# Helix, Strand and Acid: A Nanobody on a GNAT Acetyltransferase

The surface covered here is a mixed one. Helix and strand meet in a patch of exposed aromatic and small greasy side chains, and acidic residues crowd its borders. A binder has to fill the middle without bringing the wrong charge to the edges.

The target is a GNAT family acetyltransferase from Eubacteriales, and the sequence shown may be only one domain of it. The binder is a nanobody, a single antibody domain that touches its target mainly through its CDR loops. Structures and verdicts alike come from computation; no affinity was measured.

Target sequence: MNEKIDLSGVFSLAYIKKSRYTGSFHSMRYLLELKDGQIAATIYPGPYCFEVTPDNEKETAFFEYSPEGLNETVAWLNQCYDERYREKDTLLTGDETIQ

Starting nanobody: QVQLQESGGGLVQPGGSLRLSCAASGSVSSINTMGWYRQAPGKQREPVAISYSSGSTYYAEPVKGRFTISRDNAQNKVYLQMNSLKPEDTAVYYCWLFQYGERPESWGQGTQVTVSS

Here is the predicted structure of the unmutated complex.
């Protein structure tokens, strides 16, 4: 379990005051947005965009809009990947290299 | 591992009050965030109130002024005082805990709140 999501150096909390931030880690997609003054982080599968993805395939958690809340968000994203996506990605042939 | 157990749900008339309790046990860190989410039938689970480890609190707009979150850190409990309840508050309410560690996020089993006119 060496590879992890790391948003340091590529993500700014100021960015989500203006836009939603979308990213992916192997087969897991995620969206970060400012909602009700909080970091709202949503995970969802591909291949469709966030708006087309059915609500029952989305999971959202809220964290404080602060550097500490961002650190917690990243920890949550990594837990979600490890629990919900890593095994599936490891079993896929030729699609992803997971390790 | 952290286990969360909710209590205090039930059936209440509009305008009534309920107090939810959640006890955390197991490997509970002295620094954690606890809160309440809810899920109504056919809807996504949504946050209700969160007491962050920093000491700050969050309330979802529909519950502001009516619900109050509080904590007993010595006993690892969180409470949700729900006043002026409305039918749209009907949902399963879940206790939520987040802390750094092997398994950061934990959920309770949920407690049903029904507000019936």
């Amino acid at each position: 379990m060496n590879e992890k999501i790391d948003l340091s150096g590529v993500f700014s909390l100021a960015y989500i005051k203006k836009s939603r931030y979308t990213g992916s880690f192997h087969s897991m997609r995620y969206l970060l947005e400012l909602k009700d003054g909080q970091i709202a982080a949503t995970i969802y599968p591909g291949p469709y965009c966030f708006e087309v993805t059915p609500d029952n395939e989305k999971e959202t958690a809220f964290f404080e809009y602060s550097p500490e809340g961002l650190n917690e968000t990243v920890a949550w994203l990594n837990q979600c990947y490890d629990e919900r996506y890593r095994e599936k990605d490891t079993l896929l042939t030729g699609d992803e290299t997971i390790q | 591992q952290v286990q969360l157990q909710e209590s205090g749900g039930g059936l209440v008339q509009p305008g009534g009050s309920l107090r939810l309790s959640c006890a955390a046990s197991g490997s509970v860190s002295s620094i954690n965030t606890m809160g309440w989410y809810r899920q109504a039938p056919g809807k996504q689970r949504e946050p209700v109130a969160i007491s962050y480890s920093s000491g700050s609190t969050y309330y979802a707009e529909p519950v502001k002024g009516r619900f109050t979150i509080s904590r007993d850190n010595a006993q690892n409990k969180v409470y949700l005082q729900m006043n002026s309840l409305k039918p749209e508050d009907t949902a399963v309410y879940y206790c939520w805990l987040f802390q750094y560690g092997e398994r950061p996020e934990s959920w309770g089993q949920g407690t049903q709140v029904t507000v019936s006119s």

Numbering runs sequentially along each chain, not by an antibody scheme. In the starting model, the binder's CDR2 lay along the target's Gln38, Phe62, Phe63 and Glu64. Its CDR3 reached the helical residues Glu68, Glu72, Ala75, Trp76, Gln79 and Glu83. Framework residues Tyr37, Gln44, Arg45 and Pro47 added contacts around Asp55, Glu59 and Phe62. Each variant below carried one new mutation and was compared with the incumbent, the best design up to that point.

## CDR2 along the strand

The first mutation was Y52D. In the starting design, the binder's Tyr52 hydrogen-bonded to the target's Gln38 and lay against Gln38, Phe63 and Glu64. Scored against the incumbent, the variant's predicted binding was judged far worse. The model could not place it with confidence, so any new contacts are unknown. The likely reason is the loss of the broad aromatic ring that covered Phe63.

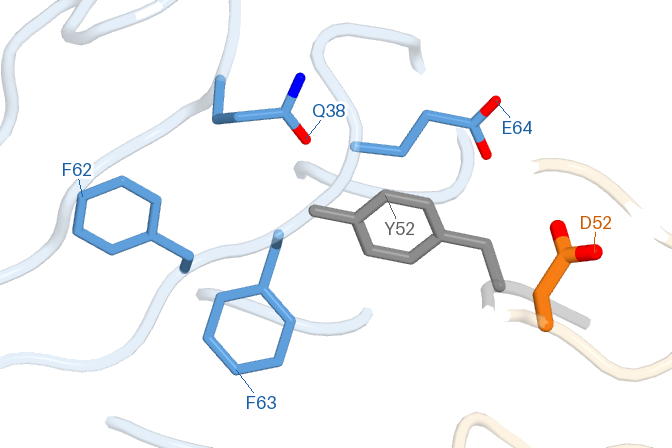
Y52D laid onto the earlier design's pose, with the old side chain in gray, the new one in orange and target residues Gln38, Phe62, Phe63 and Glu64 in blue. These views use one predicted model apiece and draw its polar contacts as dashes; the text follows the consensus of the predictions, so the two can differ.

Next came Y58H, also in CDR2. Tyr58 hydrogen-bonded to the target's Asp36 and rested on Asp36, Gln38 and Phe62. This variant would presumably bind on par with the incumbent, which stayed in place. His58 bonded to the backbone of Asp36 and to Gln38, and kept its contact with both residues, though not with Phe62. A smaller aromatic ring that can still hydrogen-bond seems an adequate substitute.

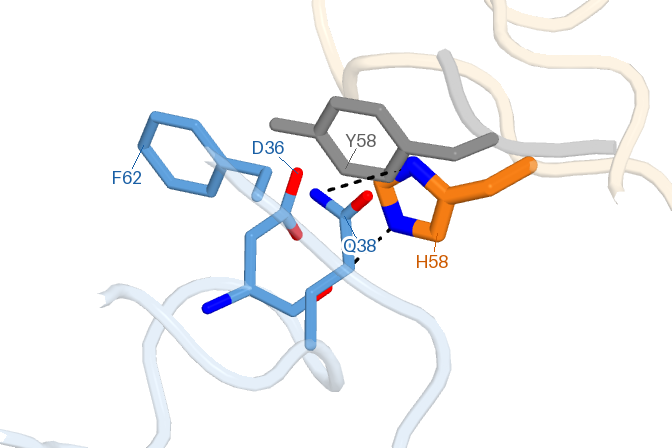
Y58H beside the target's Asp36, Gln38 and Phe62.

Y52S returned to Tyr52 and its contacts with Gln38, Phe63 and Glu64, this time with a small, uncharged replacement. With serine there, the binder was predicted to grip the target far worse. Again no reliable pose emerged. Serine can hydrogen-bond but has no ring, which points to the lost aromatic surface as the probable problem.

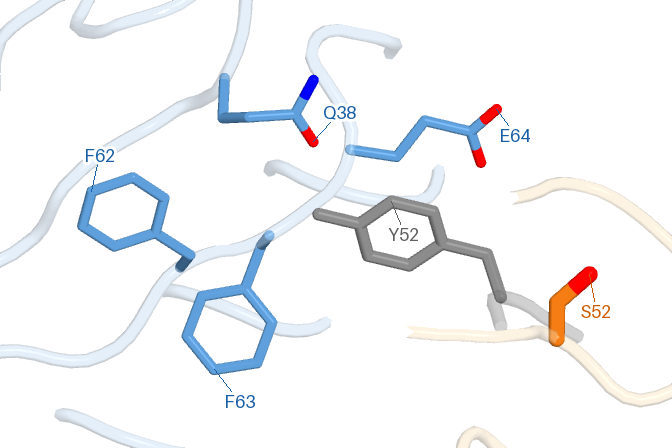
Y52S laid onto the earlier design's pose, near the target's Gln38, Phe62, Phe63 and Glu64.

## The Phe98 contact and the CDR2 edge

F98Y moved to CDR3. The binder's Phe98 sat against the target's Phe63, Glu72 and Trp76, and the mutation added a single hydroxyl to its ring. Swapped into the incumbent, the change was predicted to impair binding severely, and the model gave no trustworthy view of the new side chain. A polar group may be poorly tolerated at this largely greasy contact.

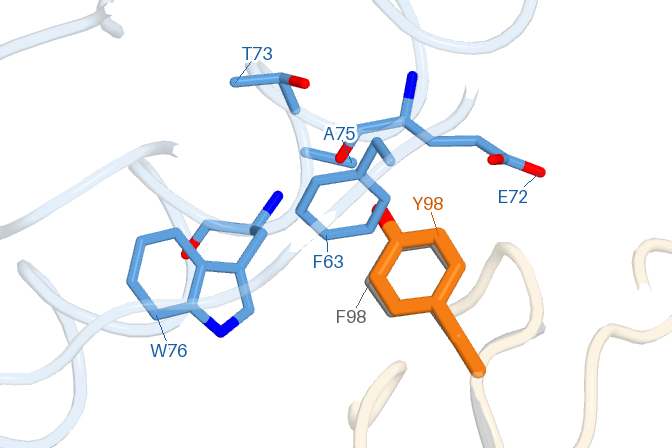
F98Y laid onto the earlier design's pose, with the target's Phe63, Glu72, Thr73, Ala75 and Trp76.

Y58N went back to the CDR2 residue that touched Asp36, Gln38 and Phe62. For complex formation, the computed consequence was a large loss. No dependable pose was available to show what Asn58 did. Asparagine is polar, as histidine is, but it is not aromatic, so the ring probably matters here.

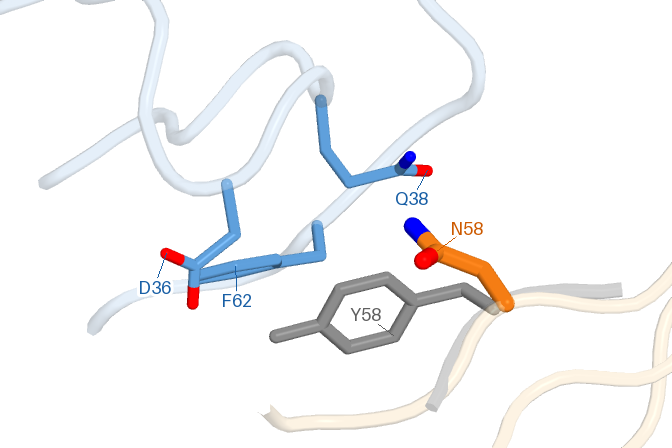
Y58N laid onto the earlier design's pose, near the target's Asp36, Gln38 and Phe62.

## The CDR3 rim and the Glu64 contacts

In R103H, the residue replaced was a CDR3 arginine that formed a salt bridge with the target's Glu83. For this binder, the mutation was predicted to be binding-neutral, and the incumbent was kept. His103 only grazed Gln79, and the salt bridge was gone. That bridge apparently contributed little to the predicted binding.

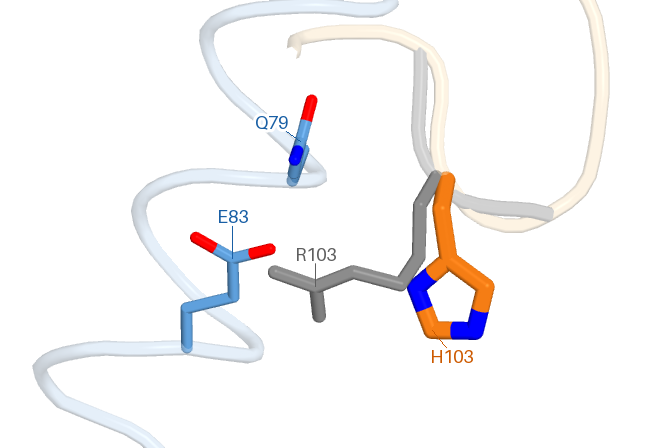
R103H at the rim of the interface, with the target's Gln79 and Glu83.

S56T changed a CDR2 serine that hydrogen-bonded to the target's Glu64. The variant was scored against the incumbent, and its predicted binding was judged far worse. The altered loop could not be positioned with confidence. Threonine keeps the hydroxyl and adds only a methyl group, so the contacts do not explain so large a drop; tight space is one possibility.

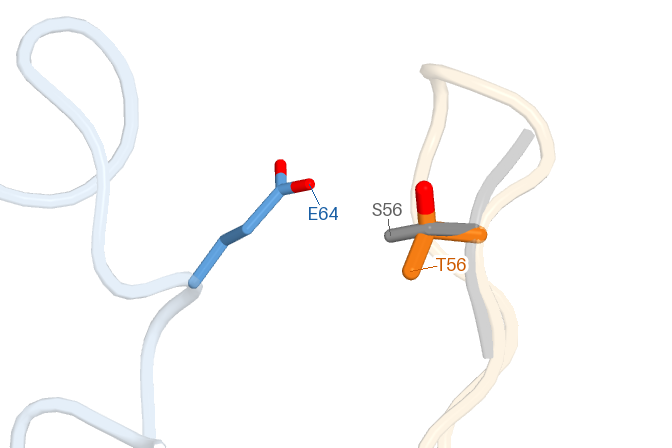
S56T laid onto the earlier design's pose, facing the target's Glu64.

P104W put a large aromatic side chain into CDR3, where the binder's Pro104 had rested on the target's Gln79. This variant would presumably show far weaker binding than the incumbent. The modelling did not settle on a believable arrangement. Tryptophan's bulk is the obvious suspect.

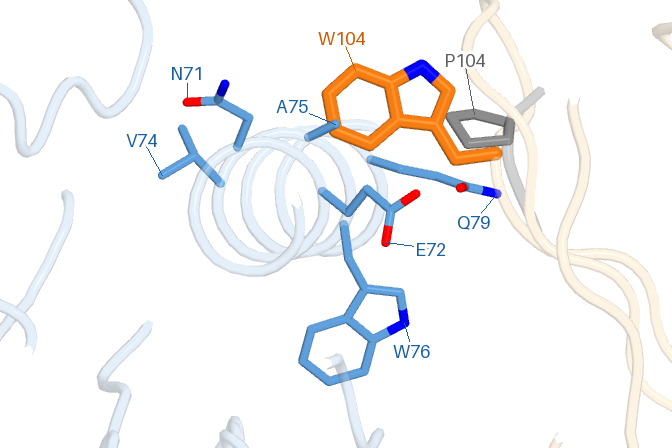
P104W laid onto the earlier design's pose, with the target's Asn71, Glu72, Val74, Ala75, Trp76 and Gln79.

The neighboring mutation, E105S, replaced a residue with mixed contacts. Glu105 hydrogen-bonded to the target's Trp76 and lay against it, and its backbone bonded to Gln79, but its negative charge sat close to the target's Glu59. With serine, the binder was predicted to grip the target better, and E105S was carried forward in the new incumbent. Ser105 made only slight contact with Glu59. Elsewhere, the binder's Ser53 gained a hydrogen bond to Glu72 and Pro104 reached Cys80, while Gln44 and Tyr100 each lost a bond to the target's backbone. Relief from the repulsion between two acids is the likeliest explanation.

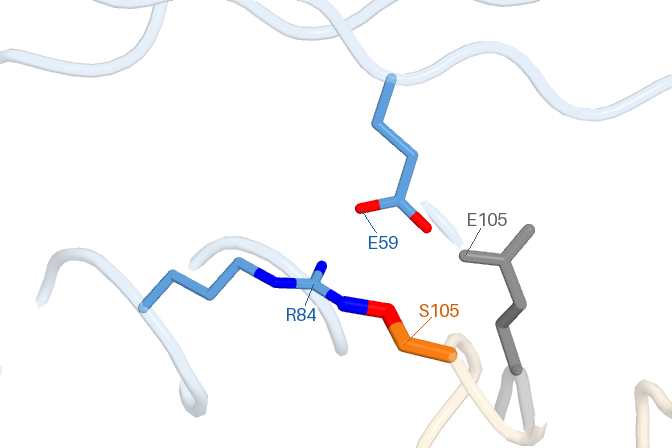
E105S with the old binder laid onto the new pose, near the target's Glu59 and Arg84.

## Tyr52, Tyr100 and the Glu64 corner

Y52F, now on the E105S background, removed only the hydroxyl from Tyr52, the group behind its hydrogen bond to Gln38. Swapped into the incumbent, the change was not predicted to alter binding. Phe52 still covered Gln38, Phe63 and Glu64. The ring, more than the hydroxyl, seems to be what this position needs.

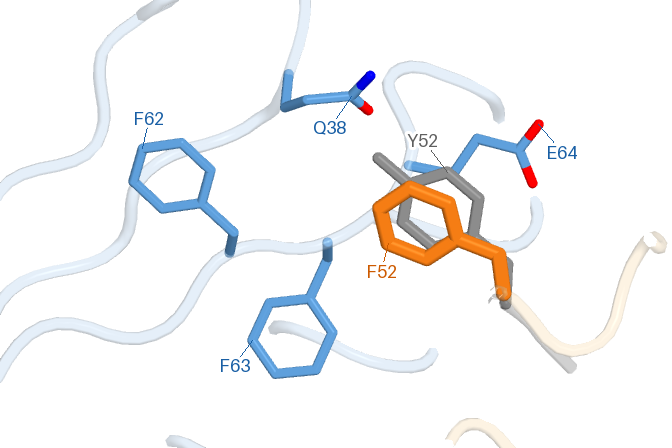
Y52F over the target's Gln38, Phe62, Phe63 and Glu64.

Y100T concerned the CDR3 tyrosine that hydrogen-bonded to the target's Glu68 and lay against Glu72 and Ala75. The computed consequence for complex formation was a loss, though not among the largest. Thr100 made only a marginal contact with Gln79. The binder's Asn32 and Thr33 picked up hydrogen bonds to Glu72, but these evidently did not compensate for the surface given up with the ring.

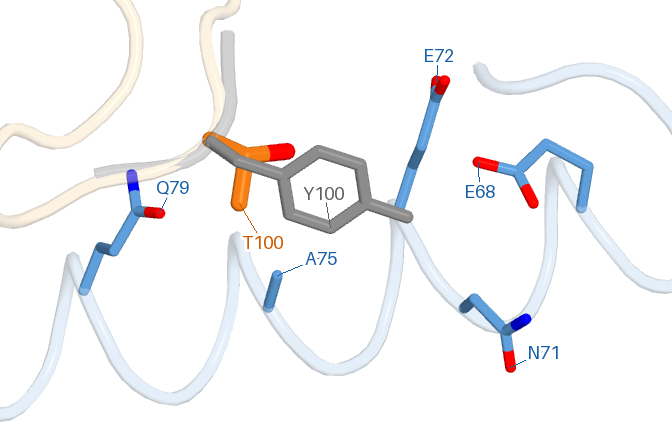
Y100T facing the target's Glu68, Asn71, Glu72, Ala75 and Gln79.

S54D altered another CDR2 serine that hydrogen-bonded to the target's Glu64. For this binder, the mutation was predicted to hinder binding strongly. The new aspartate had no well-supported position in the model. It would bring a negative charge toward a glutamate, so repulsion is a reasonable inference.

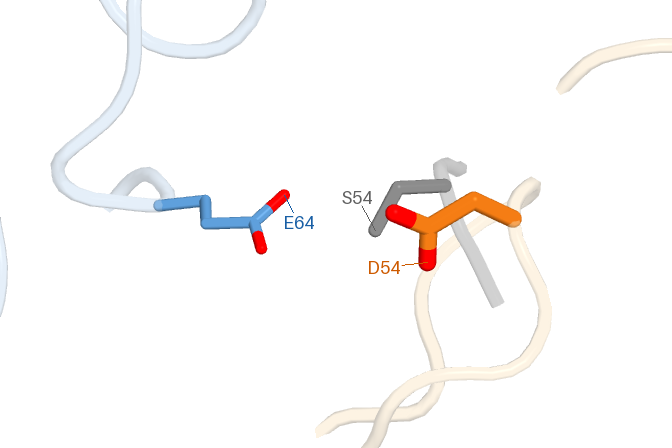
S54D laid onto the earlier design's pose, facing the target's Glu64.

## CDR3 by the helix, CDR2 by the strand

S105K tested a positive charge where the incumbent's Ser105 made its slight contact with Glu59. Scored against the incumbent, the variant's predicted binding was judged equivalent. Lys105 formed no steady contact with the target. Small rearrangements appeared elsewhere, including new contact between the binder's Phe98 and the target's Ala75. Losing the negative charge seems to matter more than gaining a positive one.

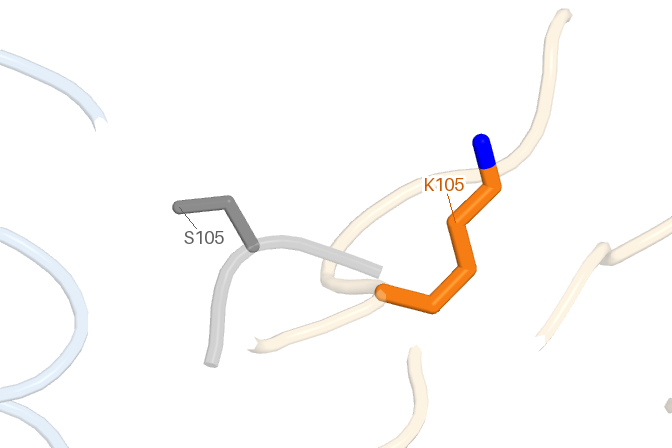
S105K with the old binder laid onto the new pose, where no target residue lies close enough to be drawn.

Y100F kept the ring of Tyr100 but dropped the hydroxyl that had bonded to Glu68. This variant would presumably bind on par with the incumbent, so Tyr100 stayed. Phe100 lay against the target's Asn71, Glu72 and Ala75. The preserved aromatic surface probably made up for the missing hydrogen bond.

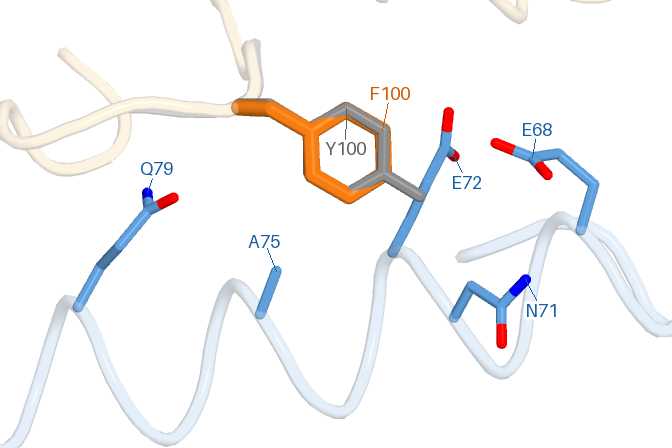
Y100F against the target's Glu68, Asn71, Glu72, Ala75 and Gln79.

With Y52R, a long, positively charged side chain took the place of the tyrosine on Gln38, Phe63 and Glu64. The binder was predicted to grip the target far worse, and its pose could not be resolved with any assurance. A positive charge near Glu64 might look attractive on paper, but it evidently could not replace the aromatic ring.

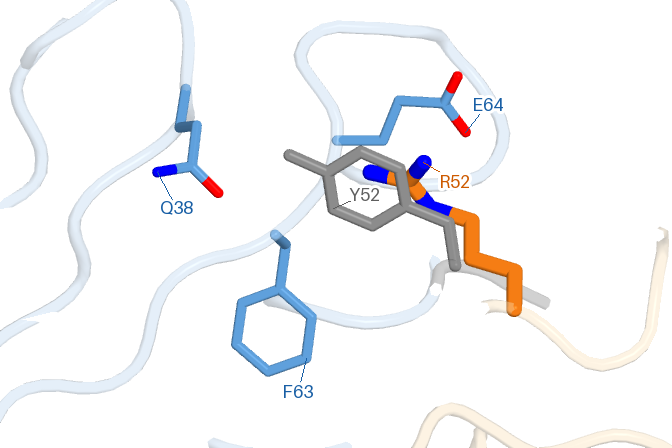
Y52R laid onto the earlier design's pose, near the target's Gln38, Phe63 and Glu64.

## The core and tip of CDR3

F98L exchanged one greasy side chain for another at the contact with the target's Phe63, Glu72 and Trp76. Swapped into the incumbent, the change was predicted to impair binding severely. Leu98 still met Phe63 and Glu72 but no longer touched Trp76. Leucine is hydrophobic but not aromatic, so lost ring contact is the probable cause.

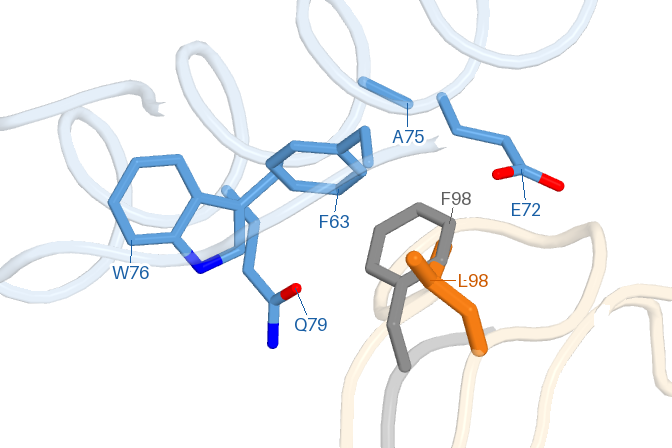
F98L with the target's Phe63, Glu72, Ala75, Trp76 and Gln79.

P104G removed the proline side chain that had rested on the target's Gln79 and Cys80. The computed consequence for complex formation was a gain, and P104G joined E105S in the new incumbent. The backbone of Gly104 hydrogen-bonded to Glu83. Nearby, the binder's Phe98 gained contact with Ala75, while Ile50 and Tyr58 both met Phe62. Glycine's small size and flexibility may have let the loop settle more closely.

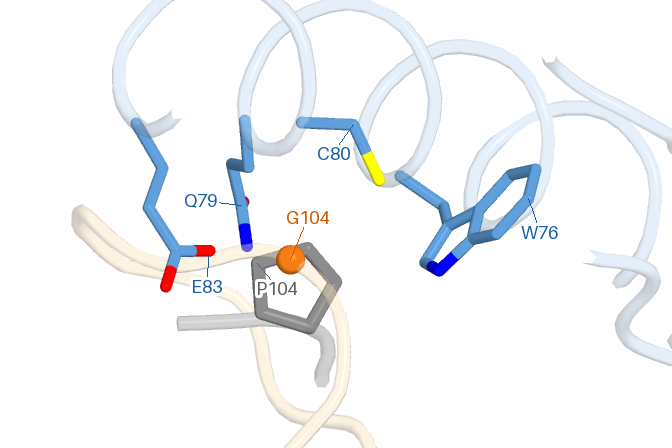
P104G at the tip of CDR3, with the target's Trp76, Gln79, Cys80 and Glu83.

Y100I was tried on this doubly mutated background. Tyr100 hydrogen-bonded to Glu68 and to the backbone of Glu72, and lay against Glu72 and Ala75. For this binder, the mutation was predicted to hinder binding. Ile100 kept only the contact with Ala75. Greasiness alone, without a ring, appears insufficient here.

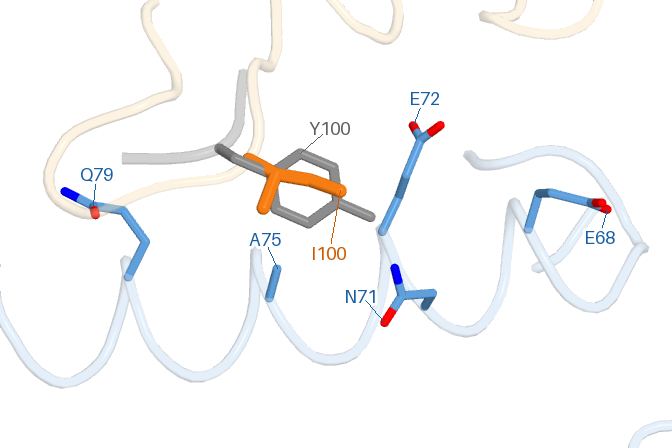
Y100I near the target's Glu68, Asn71, Glu72, Ala75 and Gln79.

## The final design

The best design overall was therefore the starting nanobody with E105S + P104G, predicted to bind far better than the original. In its model, Ser105 hydrogen-bonded to the target's Glu59 and Trp76, and the backbone of Gly104 bonded to Glu83.

Final nanobody: QVQLQESGGGLVQPGGSLRLSCAASGSVSSINTMGWYRQAPGKQREPVAISYSSGSTYYAEPVKGRFTISRDNAQNKVYLQMNSLKPEDTAVYYCWLFQYGERGSSWGQGTQVTVSS

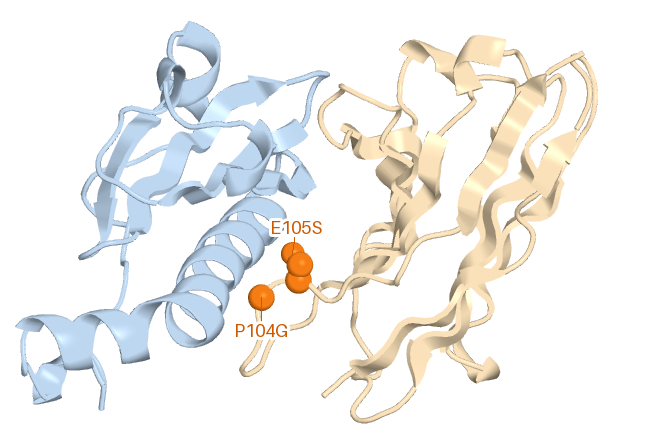
The whole final complex, with the target in pale blue, the binder in pale orange and the side chains that differ from the start as orange spheres.

## What this target wants from a binder

The predictions favor aromatic side chains at four binder positions. Position 52 needs a ring over Gln38, Phe63 and Glu64: phenylalanine matched tyrosine, while aspartate, serine and arginine all fell far behind. Position 58 accepted histidine but not asparagine beside Asp36 and Gln38. Position 100 accepted phenylalanine, whereas threonine and isoleucine weakened the predicted binding. Position 98 was the strictest, favoring phenylalanine itself over both tyrosine and leucine.

Around that core, the predictions favor restraint. Serines suit positions 54 and 56 near Glu64; an added acid at 54 was strongly disfavored, as was threonine at 56, for reasons that remain unclear. At position 104, glycine did better than proline and tryptophan did far worse, which suggests keeping the tip of the loop small. At position 105, near Glu59, serine improved on glutamate and lysine matched serine, so the thing to avoid is negative charge. The salt bridge from Arg103 to Glu83 looked dispensable when tested in the starting design, though it was not retested later. The framework contacts and Trp96 were never varied, so their importance remains open.